Interviewer: The starting design is an antibody Fv against the ribosomal silencing factor RsfS from Actinomycetota.

The target: MAATPEALTQARQAAAAADDKLATDIVAIDVSEHLALTDVFVIASAPTDRQVQAIVSGVEKKMHEVGVKPLRREGEREGHWVLLDFGDIVVHVMQAEDRMFYQLERLWKDCPRVPLEGLGAATSPGADEPEGEGEVGV

The Fv: VH: EVQLVQSGAEVKKPGSSVKVSCKASGGTYNFVAYSWVRQAPGQGLEWMGVIILIYDMANYAQKFQGRVTITADESTSTAYMELSSLRSEDTAVYYCARNNFSRFPFESWGQGTLVTVSS VL: NFMLTQPHSVSESPGKTVTISCTRSSGSIGSNSVQWYQQRPGSAPTTVIYENNKRPSGVPDRFSGSIDSSSNSASLTISGLKTEDEADYYCQSFDTSVRIRVFGGGTKLTVL

Structure prediction before any mutation:
Amino acid sequence: MAATPEALTQARQAAAAADDKLATDIVAIDVSEHLALTDVFVIASAPTDRQVQAIVSGVEKKMHEVGVKPLRREGEREGHWVLLDFGDIVVHVMQAEDRMFYQLERLWKDCPRVPLEGLGAATSPGADEPEGEGEVGV
Amino acid sequence: EVQLVQSGAEVKKPGSSVKVSCKASGGTYNFVAYSWVRQAPGQGLEWMGVIILIYDMANYAQKFQGRVTITADESTSTAYMELSSLRSEDTAVYYCARNNFSRFPFESWGQGTLVTVSS
Amino acid sequence: NFMLTQPHSVSESPGKTVTISCTRSSGSIGSNSVQWYQQRPGSAPTTVIYENNKRPSGVPDRFSGSIDSSSNSASLTISGLKTEDEADYYCQSFDTSVRIRVFGGGTKLTVL
């Protein structure tokens, strides 16, 4: 089963908002075959807690403008790893060091990527190559 | 404040396994990580691995890869560390430590569990 | 893999200031966050500094942390020393290439 058109639209909107706030390594992953309630994960990173918080605010603002409120949020005070659960999508905003340490996206490396055409390095072939980013850092 | 209470001291023979528990109380089970850190007698702290409970994602120090398994049971708010093929150099106090969504700071440490490996 | 080197012991009188160093053997100290832990004899460690210079709730402001790129080291500074500060202190950083937390060897602080 594949992510719904609504989830894909929300994921692209969240990714674009993260990109507008200069997030790096933005990826969107169709996890609908593994999770009952969530279709797409959006993962983005930044080097500092303040930049993470700015990205989170940008994403929430964009999602609010399109009528979607978070069901829950976690980690926003600390600004290391923030989870924004919008139901159909979940957005993870992580400091780059935390992302490299935990490599959250390795659990979903076999899941289809959602194309994020026109967004930063996260949409290029080099940005999604696990051996270049994860294998060496693992 | 979250409190971590670990299982009691154990004496084990070489070649066997040990499973240490770490029960959390006074907090919520919301996107937390449990790390296991050991300290051999008179020695420093040595990080063994972590479990992140959002997706049961575990990561281990290479030294322990293949011998350690870190798990958690959400229903009992308990993390576990199992170390197999025990050797005398595995004699140590084993600590669990818990942090929110991040590699830092450890908000709570367990009291430690002494595991003694002797014939 | 890198190592974190700390002095084996330091001592200072009550009311004075002590600085404990933590030198990284390879790669930049600034590349990865540094934490500091206090461990009293027979007790579990507790966090006194995280992310180089931040204090957890409940840790007195006489504990401070810093990074020095020129010496490739982190420092824990304890001012207004009290006898209760007598403990072992460990620095810790992250080696993201192998996804581990790396601890320093520890420093025994004696308050005379």

How does it sit?

Designer: Every pose and binding effect here is computed, with no laboratory measurement behind it. H: and L: mark the binder's heavy and light chains, each numbered sequentially, and unprefixed residues are the target's.

In CDR-H2, H:Tyr55 nestles among Phe41, His92, Leu104 and Trp108. H:Phe31 lies against the strand residues Glu74 and Leu83, while CDR-H3 covers His80 and Trp81. The light chain meets a helical stretch bearing Glu97, Met100 and Phe101.

Interviewer: Would ordering tyrosine in place of L:Asn32 give me a better binder?

Designer: No, a worse one is predicted. This CDR-L1 asparagine only grazes Glu97. The mutant has no reliable pose, so contacts cannot explain the loss.

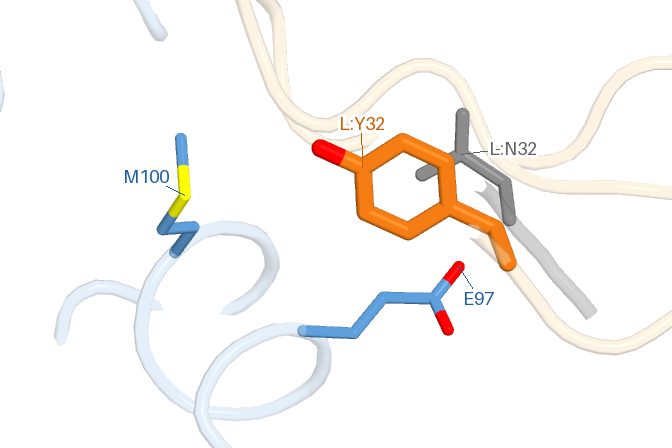
Tyrosine (orange) in place of L:Asn32 (gray), overlaid on the parent's pose, with the target's Glu97 and Met100 in blue. Throughout, dashed lines are the polar contacts of just the one model drawn; only those that persist from model to model count as bonds in the text.

Interviewer: Can the mutant with histidine in place of H:Asn30 out-bind the parent sequence?

Designer: No, it is predicted to fall far short. The asparagine, in CDR-H1, has no consistent partner on the target, and the histidine cannot be placed with confidence, leaving the cause open.

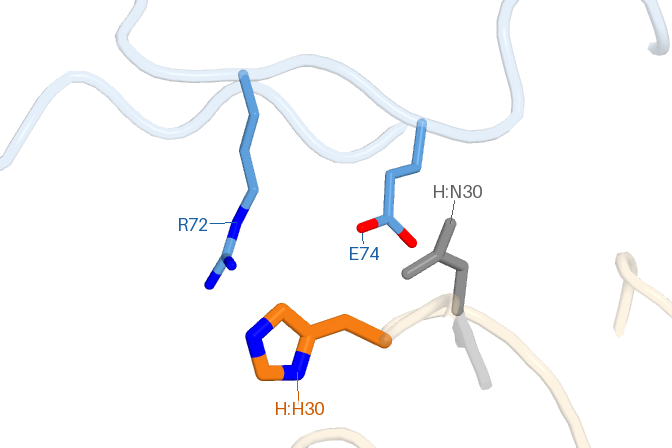
Histidine in place of H:Asn30, with Arg72 and Glu74.

Interviewer: True or false: histidine in place of L:Asn32 would cost some binding.

Designer: True, and the predicted loss is large. A glancing contact with Glu97 again gives way to an uncertain pose. Since both rings fare poorly, this position may prefer a small polar side chain.

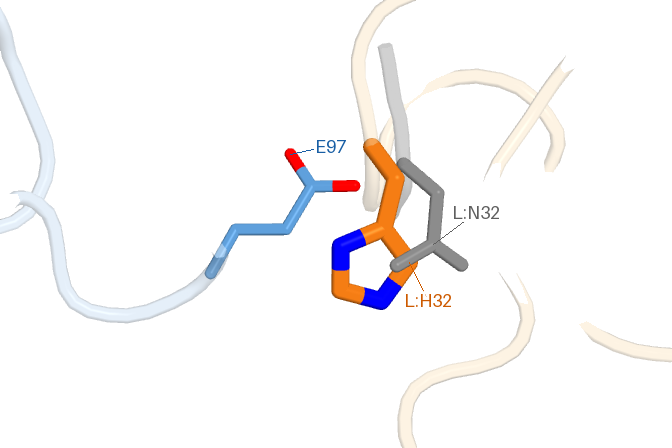
Histidine in place of L:Asn32, overlaid on the parent's pose, with Glu97.

Interviewer: Does serine in place of H:Tyr29 represent an improvement?

Designer: Yes, a large predicted improvement. The CDR-H1 tyrosine has no lasting hold on the target, whereas serine hydrogen-bonds to Glu74. Next door, H:Asn30 gains a hydrogen bond to Arg72, although H:Ile54 leaves Leu83. The smaller side chain may let the loop settle against these charged strand residues. This mutant becomes the parent sequence.

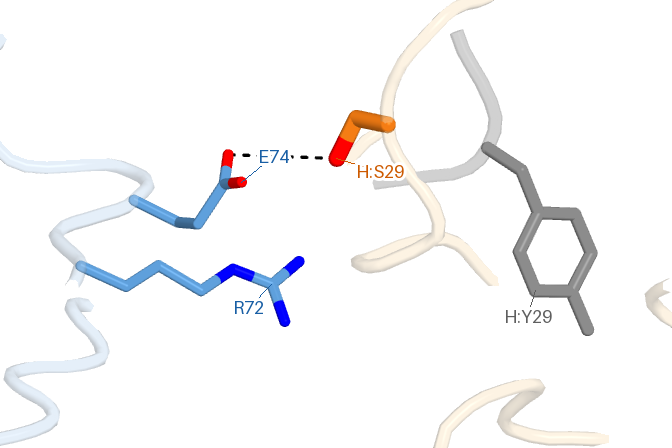
Serine in place of H:Tyr29, with Arg72 and Glu74.

Interviewer: Does isoleucine in place of H:Phe31 make the binder weaker?

Designer: Yes, much weaker, as modelled. In the parent sequence, the ring rests against Glu74, Trp81 and Leu83. Isoleucine keeps the latter two and bonds to Glu74 through its backbone, and H:Asn30 also gains hydrogen bonds there. However, the framework's H:Trp47 loses Phe101, and H:Ser102 loses Gly75. A flat ring may seat the Fv better than a branched side chain, despite the extra bonds.

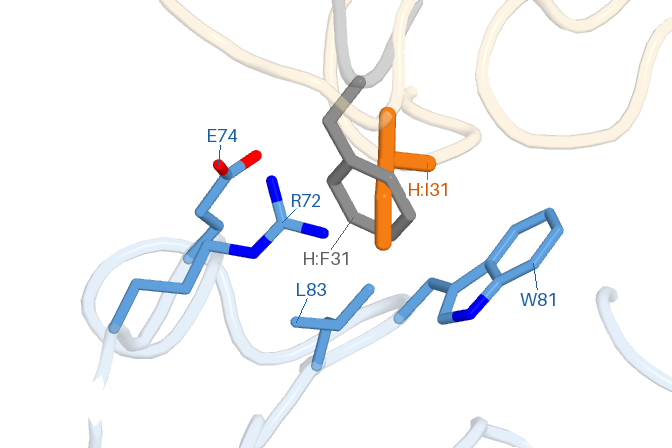
Isoleucine in place of H:Phe31, with Glu74, Trp81 and Leu83.

Interviewer: Would leucine in place of H:Phe101 give me a better binder than I have now?

Designer: Yes, the prediction is a better binder. This CDR-H3 position touches Trp81 and Tyr102 with either side chain. Elsewhere, H:Phe104 gains contact with Glu97, while the bond from H:Ser29 to Glu74 disappears. Leucine, still hydrophobic but smaller, perhaps fits the two target rings more easily. It joins H:Ser29 in the parent sequence.

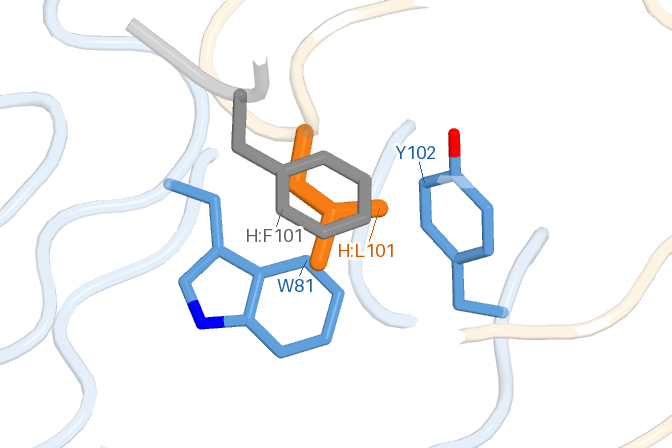
Leucine in place of H:Phe101, with Trp81 and Tyr102.

Interviewer: Can the mutant with tryptophan in place of H:Leu101 out-bind that parent?

Designer: No, its computed binding falls far short. Tryptophan keeps Trp81 but loses Tyr102. Both H:Trp47 and L:Arg101 come away from the target's Phe101, and L:Glu51 stops resting against His80. Leucine, phenylalanine and tryptophan rank in that order, which suggests limited room.

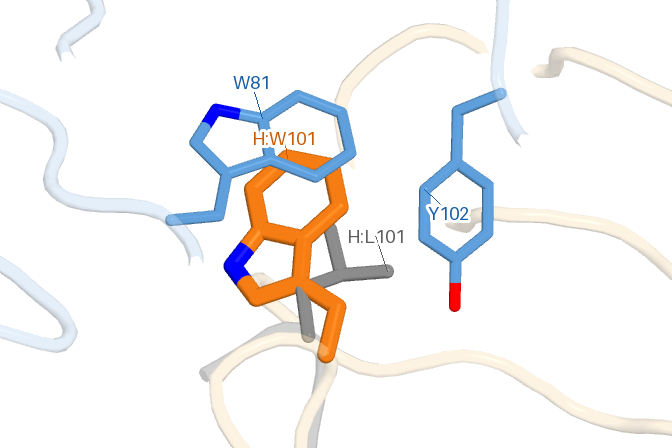
Tryptophan in place of H:Leu101, with Trp81 and Tyr102.

Interviewer: True or false: threonine in place of L:Arg101 would sacrifice some binding.

Designer: False; predicted binding stays about the same. The CDR-L3 arginine lies against the target's Phe101, which the shorter threonine scarcely reaches. H:Val50 picks up that ring, H:Met57 meets Tyr102 and L:Arg99 meets Arg106, while CDR-H3 loses contacts with Glu78, His80 and Glu97. These shifts may cancel out. The parent sequence keeps arginine.

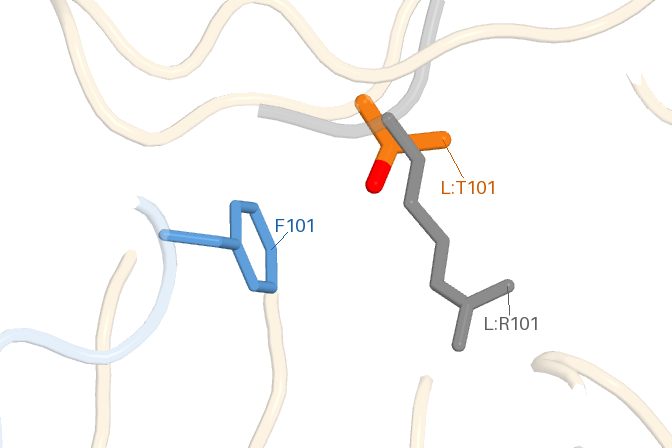
Threonine in place of L:Arg101, with the target's Phe101.

Interviewer: Is arginine in place of H:Tyr55 an improvement?

Designer: No, a large regression is predicted. Tyrosine sits among Phe41, His92, Leu104, Leu107 and Trp108, hydrogen-bonding to His92. Arginine yields no dependable pose, plausibly because burying a charge in this mostly hydrophobic pocket is costly.

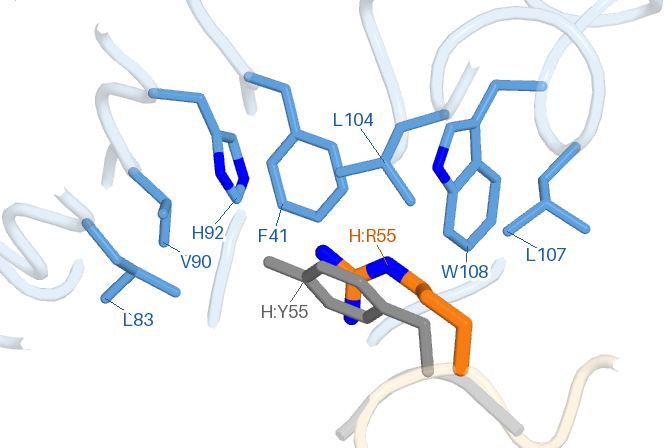
Arginine in place of H:Tyr55, with Phe41, His92, Leu104, Leu107 and Trp108.

Interviewer: Does valine in place of H:Tyr55 weaken the binder?

Designer: Yes, it is expected to be far weaker. Valine still touches Leu104, Leu107 and Trp108, but loses Phe41 and His92. Although H:Ile54 gains Trp81, H:Met57 loses Leu104, H:Trp47 loses Phe101, and L:Arg99 no longer bonds to Gln103. Being hydrophobic is apparently insufficient without the reach to span the pocket.

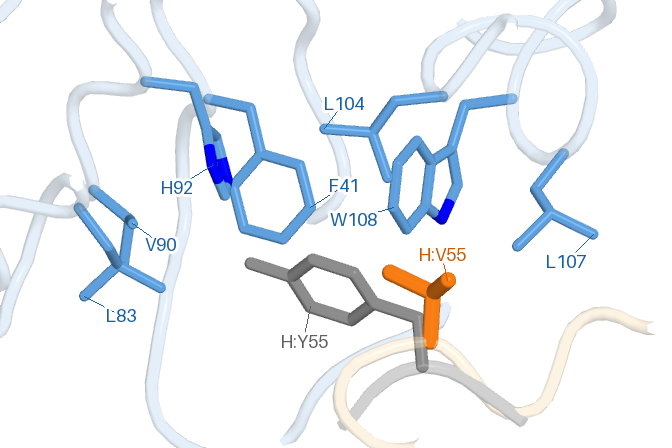
Valine in place of H:Tyr55, with Phe41, His92, Leu104, Leu107 and Trp108.

Interviewer: Would ordering glycine in place of H:Phe31 get me a better binder?

Designer: No, a far worse one, by prediction. Glycine removes the ring that covers Glu74, Trp81 and Leu83, and no trustworthy pose emerges. Together with the isoleucine result, this suggests that the broad aromatic face matters.

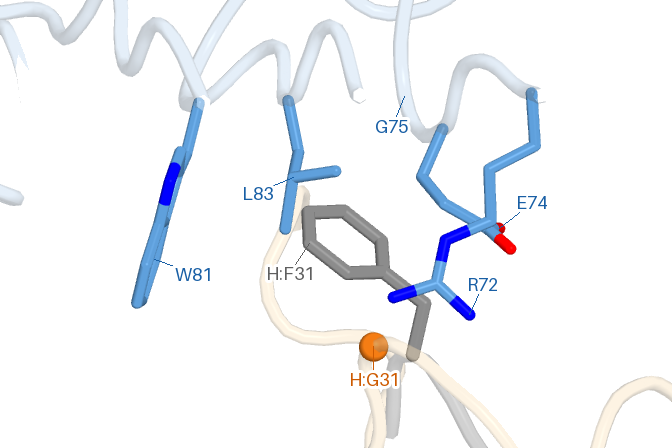
Glycine in place of H:Phe31, with Glu74, Trp81 and Leu83.

Interviewer: Can the mutant with phenylalanine in place of H:Tyr55 out-bind the parent sequence?

Designer: No, it falls short in the prediction. The ring keeps Phe41, His92 and Leu104 and adds Trp81, but loses Leu107, Trp108 and the hydrogen bond to His92. H:Trp47 also leaves Phe101, while L:Arg99 meets Arg106. The penalty is milder than with valine or arginine, so ring and hydroxyl probably both contribute.

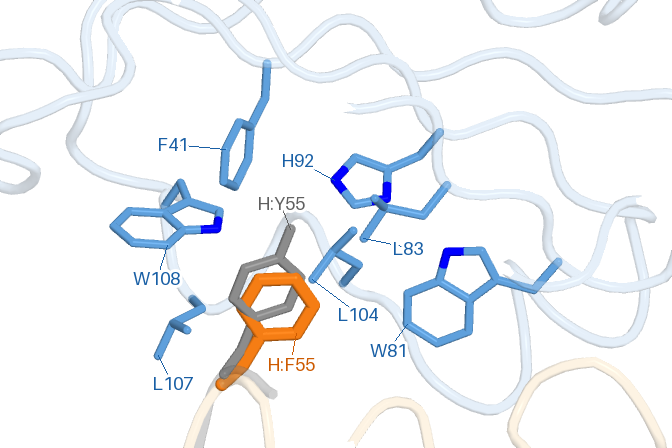
Phenylalanine in place of H:Tyr55, with Phe41, Trp81, His92 and Leu104.

Interviewer: True or false: tyrosine in place of L:Ser33 would cost some binding.

Designer: True, modelled binding drops. This CDR-L1 serine hydrogen-bonds to Glu97 through both backbone and side chain. Tyrosine trades both bonds for contact with His80. A hydroxyl held close to the backbone seems better placed to grip the carboxylate.

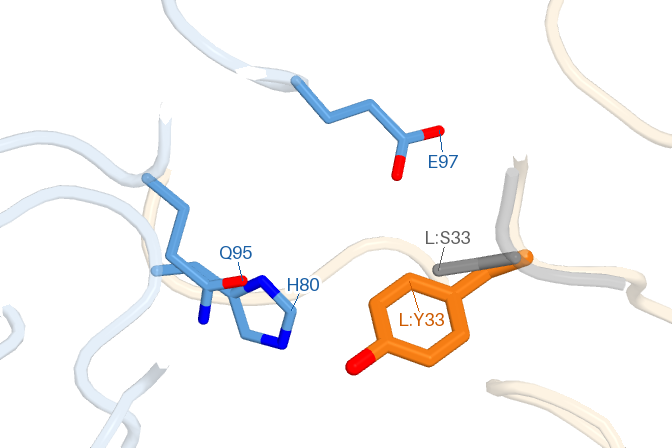
Tyrosine in place of L:Ser33, with His80, Gln95 and Glu97.

Interviewer: Does serine in place of L:Arg99 improve binding?

Designer: Yes, an improvement is predicted. The CDR-L3 arginine touches Phe101 and Gln103, hydrogen-bonding to the latter. Serine gives up Phe101 but keeps both interactions with Gln103, so contacts alone do not explain the gain. In the starting design the arginine lies near Arg106, making reduced charge repulsion one possibility. The replacement is kept.

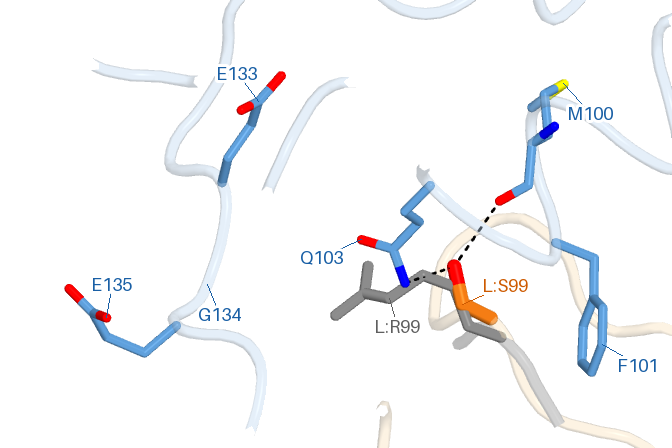
Serine in place of L:Arg99, with Met100, Phe101 and Gln103.

Interviewer: Which design comes out best overall?

Designer: The one combining H:Ser29, H:Leu101 and L:Ser99. It is predicted to bind far better than the start, with a confidently modelled interface.

Its sequence: VH: EVQLVQSGAEVKKPGSSVKVSCKASGGTSNFVAYSWVRQAPGQGLEWMGVIILIYDMANYAQKFQGRVTITADESTSTAYMELSSLRSEDTAVYYCARNNLSRFPFESWGQGTLVTVSS VL: NFMLTQPHSVSESPGKTVTISCTRSSGSIGSNSVQWYQQRPGSAPTTVIYENNKRPSGVPDRFSGSIDSSSNSASLTISGLKTEDEADYYCQSFDTSVSIRVFGGGTKLTVL

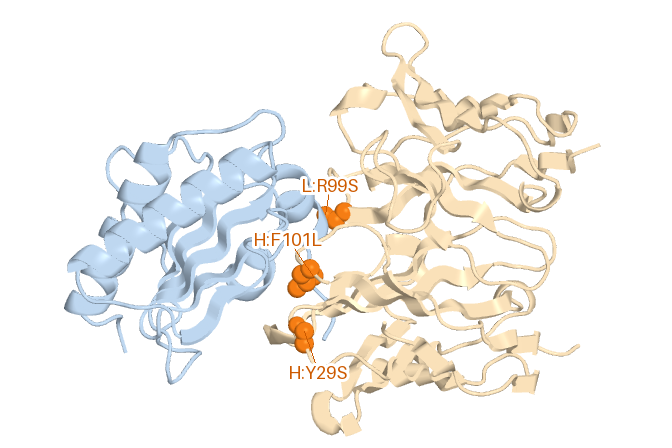
The final complex, with the target pale blue, the binder pale orange and the side chains that differ from the start as orange spheres.

Interviewer: What does this target want from a binder?

Designer: The predictions favor a closely fitted hydrophobic core: tyrosine at H:55 to span the pocket and bond to His92, phenylalanine at H:31 over Trp81 and Leu83, and the more compact leucine at H:101 against Trp81 and Tyr102. Around that core they favor small polar residues: serine at H:29 and asparagine at H:30 near Arg72 and Glu74, asparagine at L:32 and serine at L:33 for Glu97, and serine at L:99 for Gln103. They argue against rings at H:29, H:30, L:32 and L:33, extra bulk at H:101, a positive charge at H:55, and removing the ring at H:31 or H:55.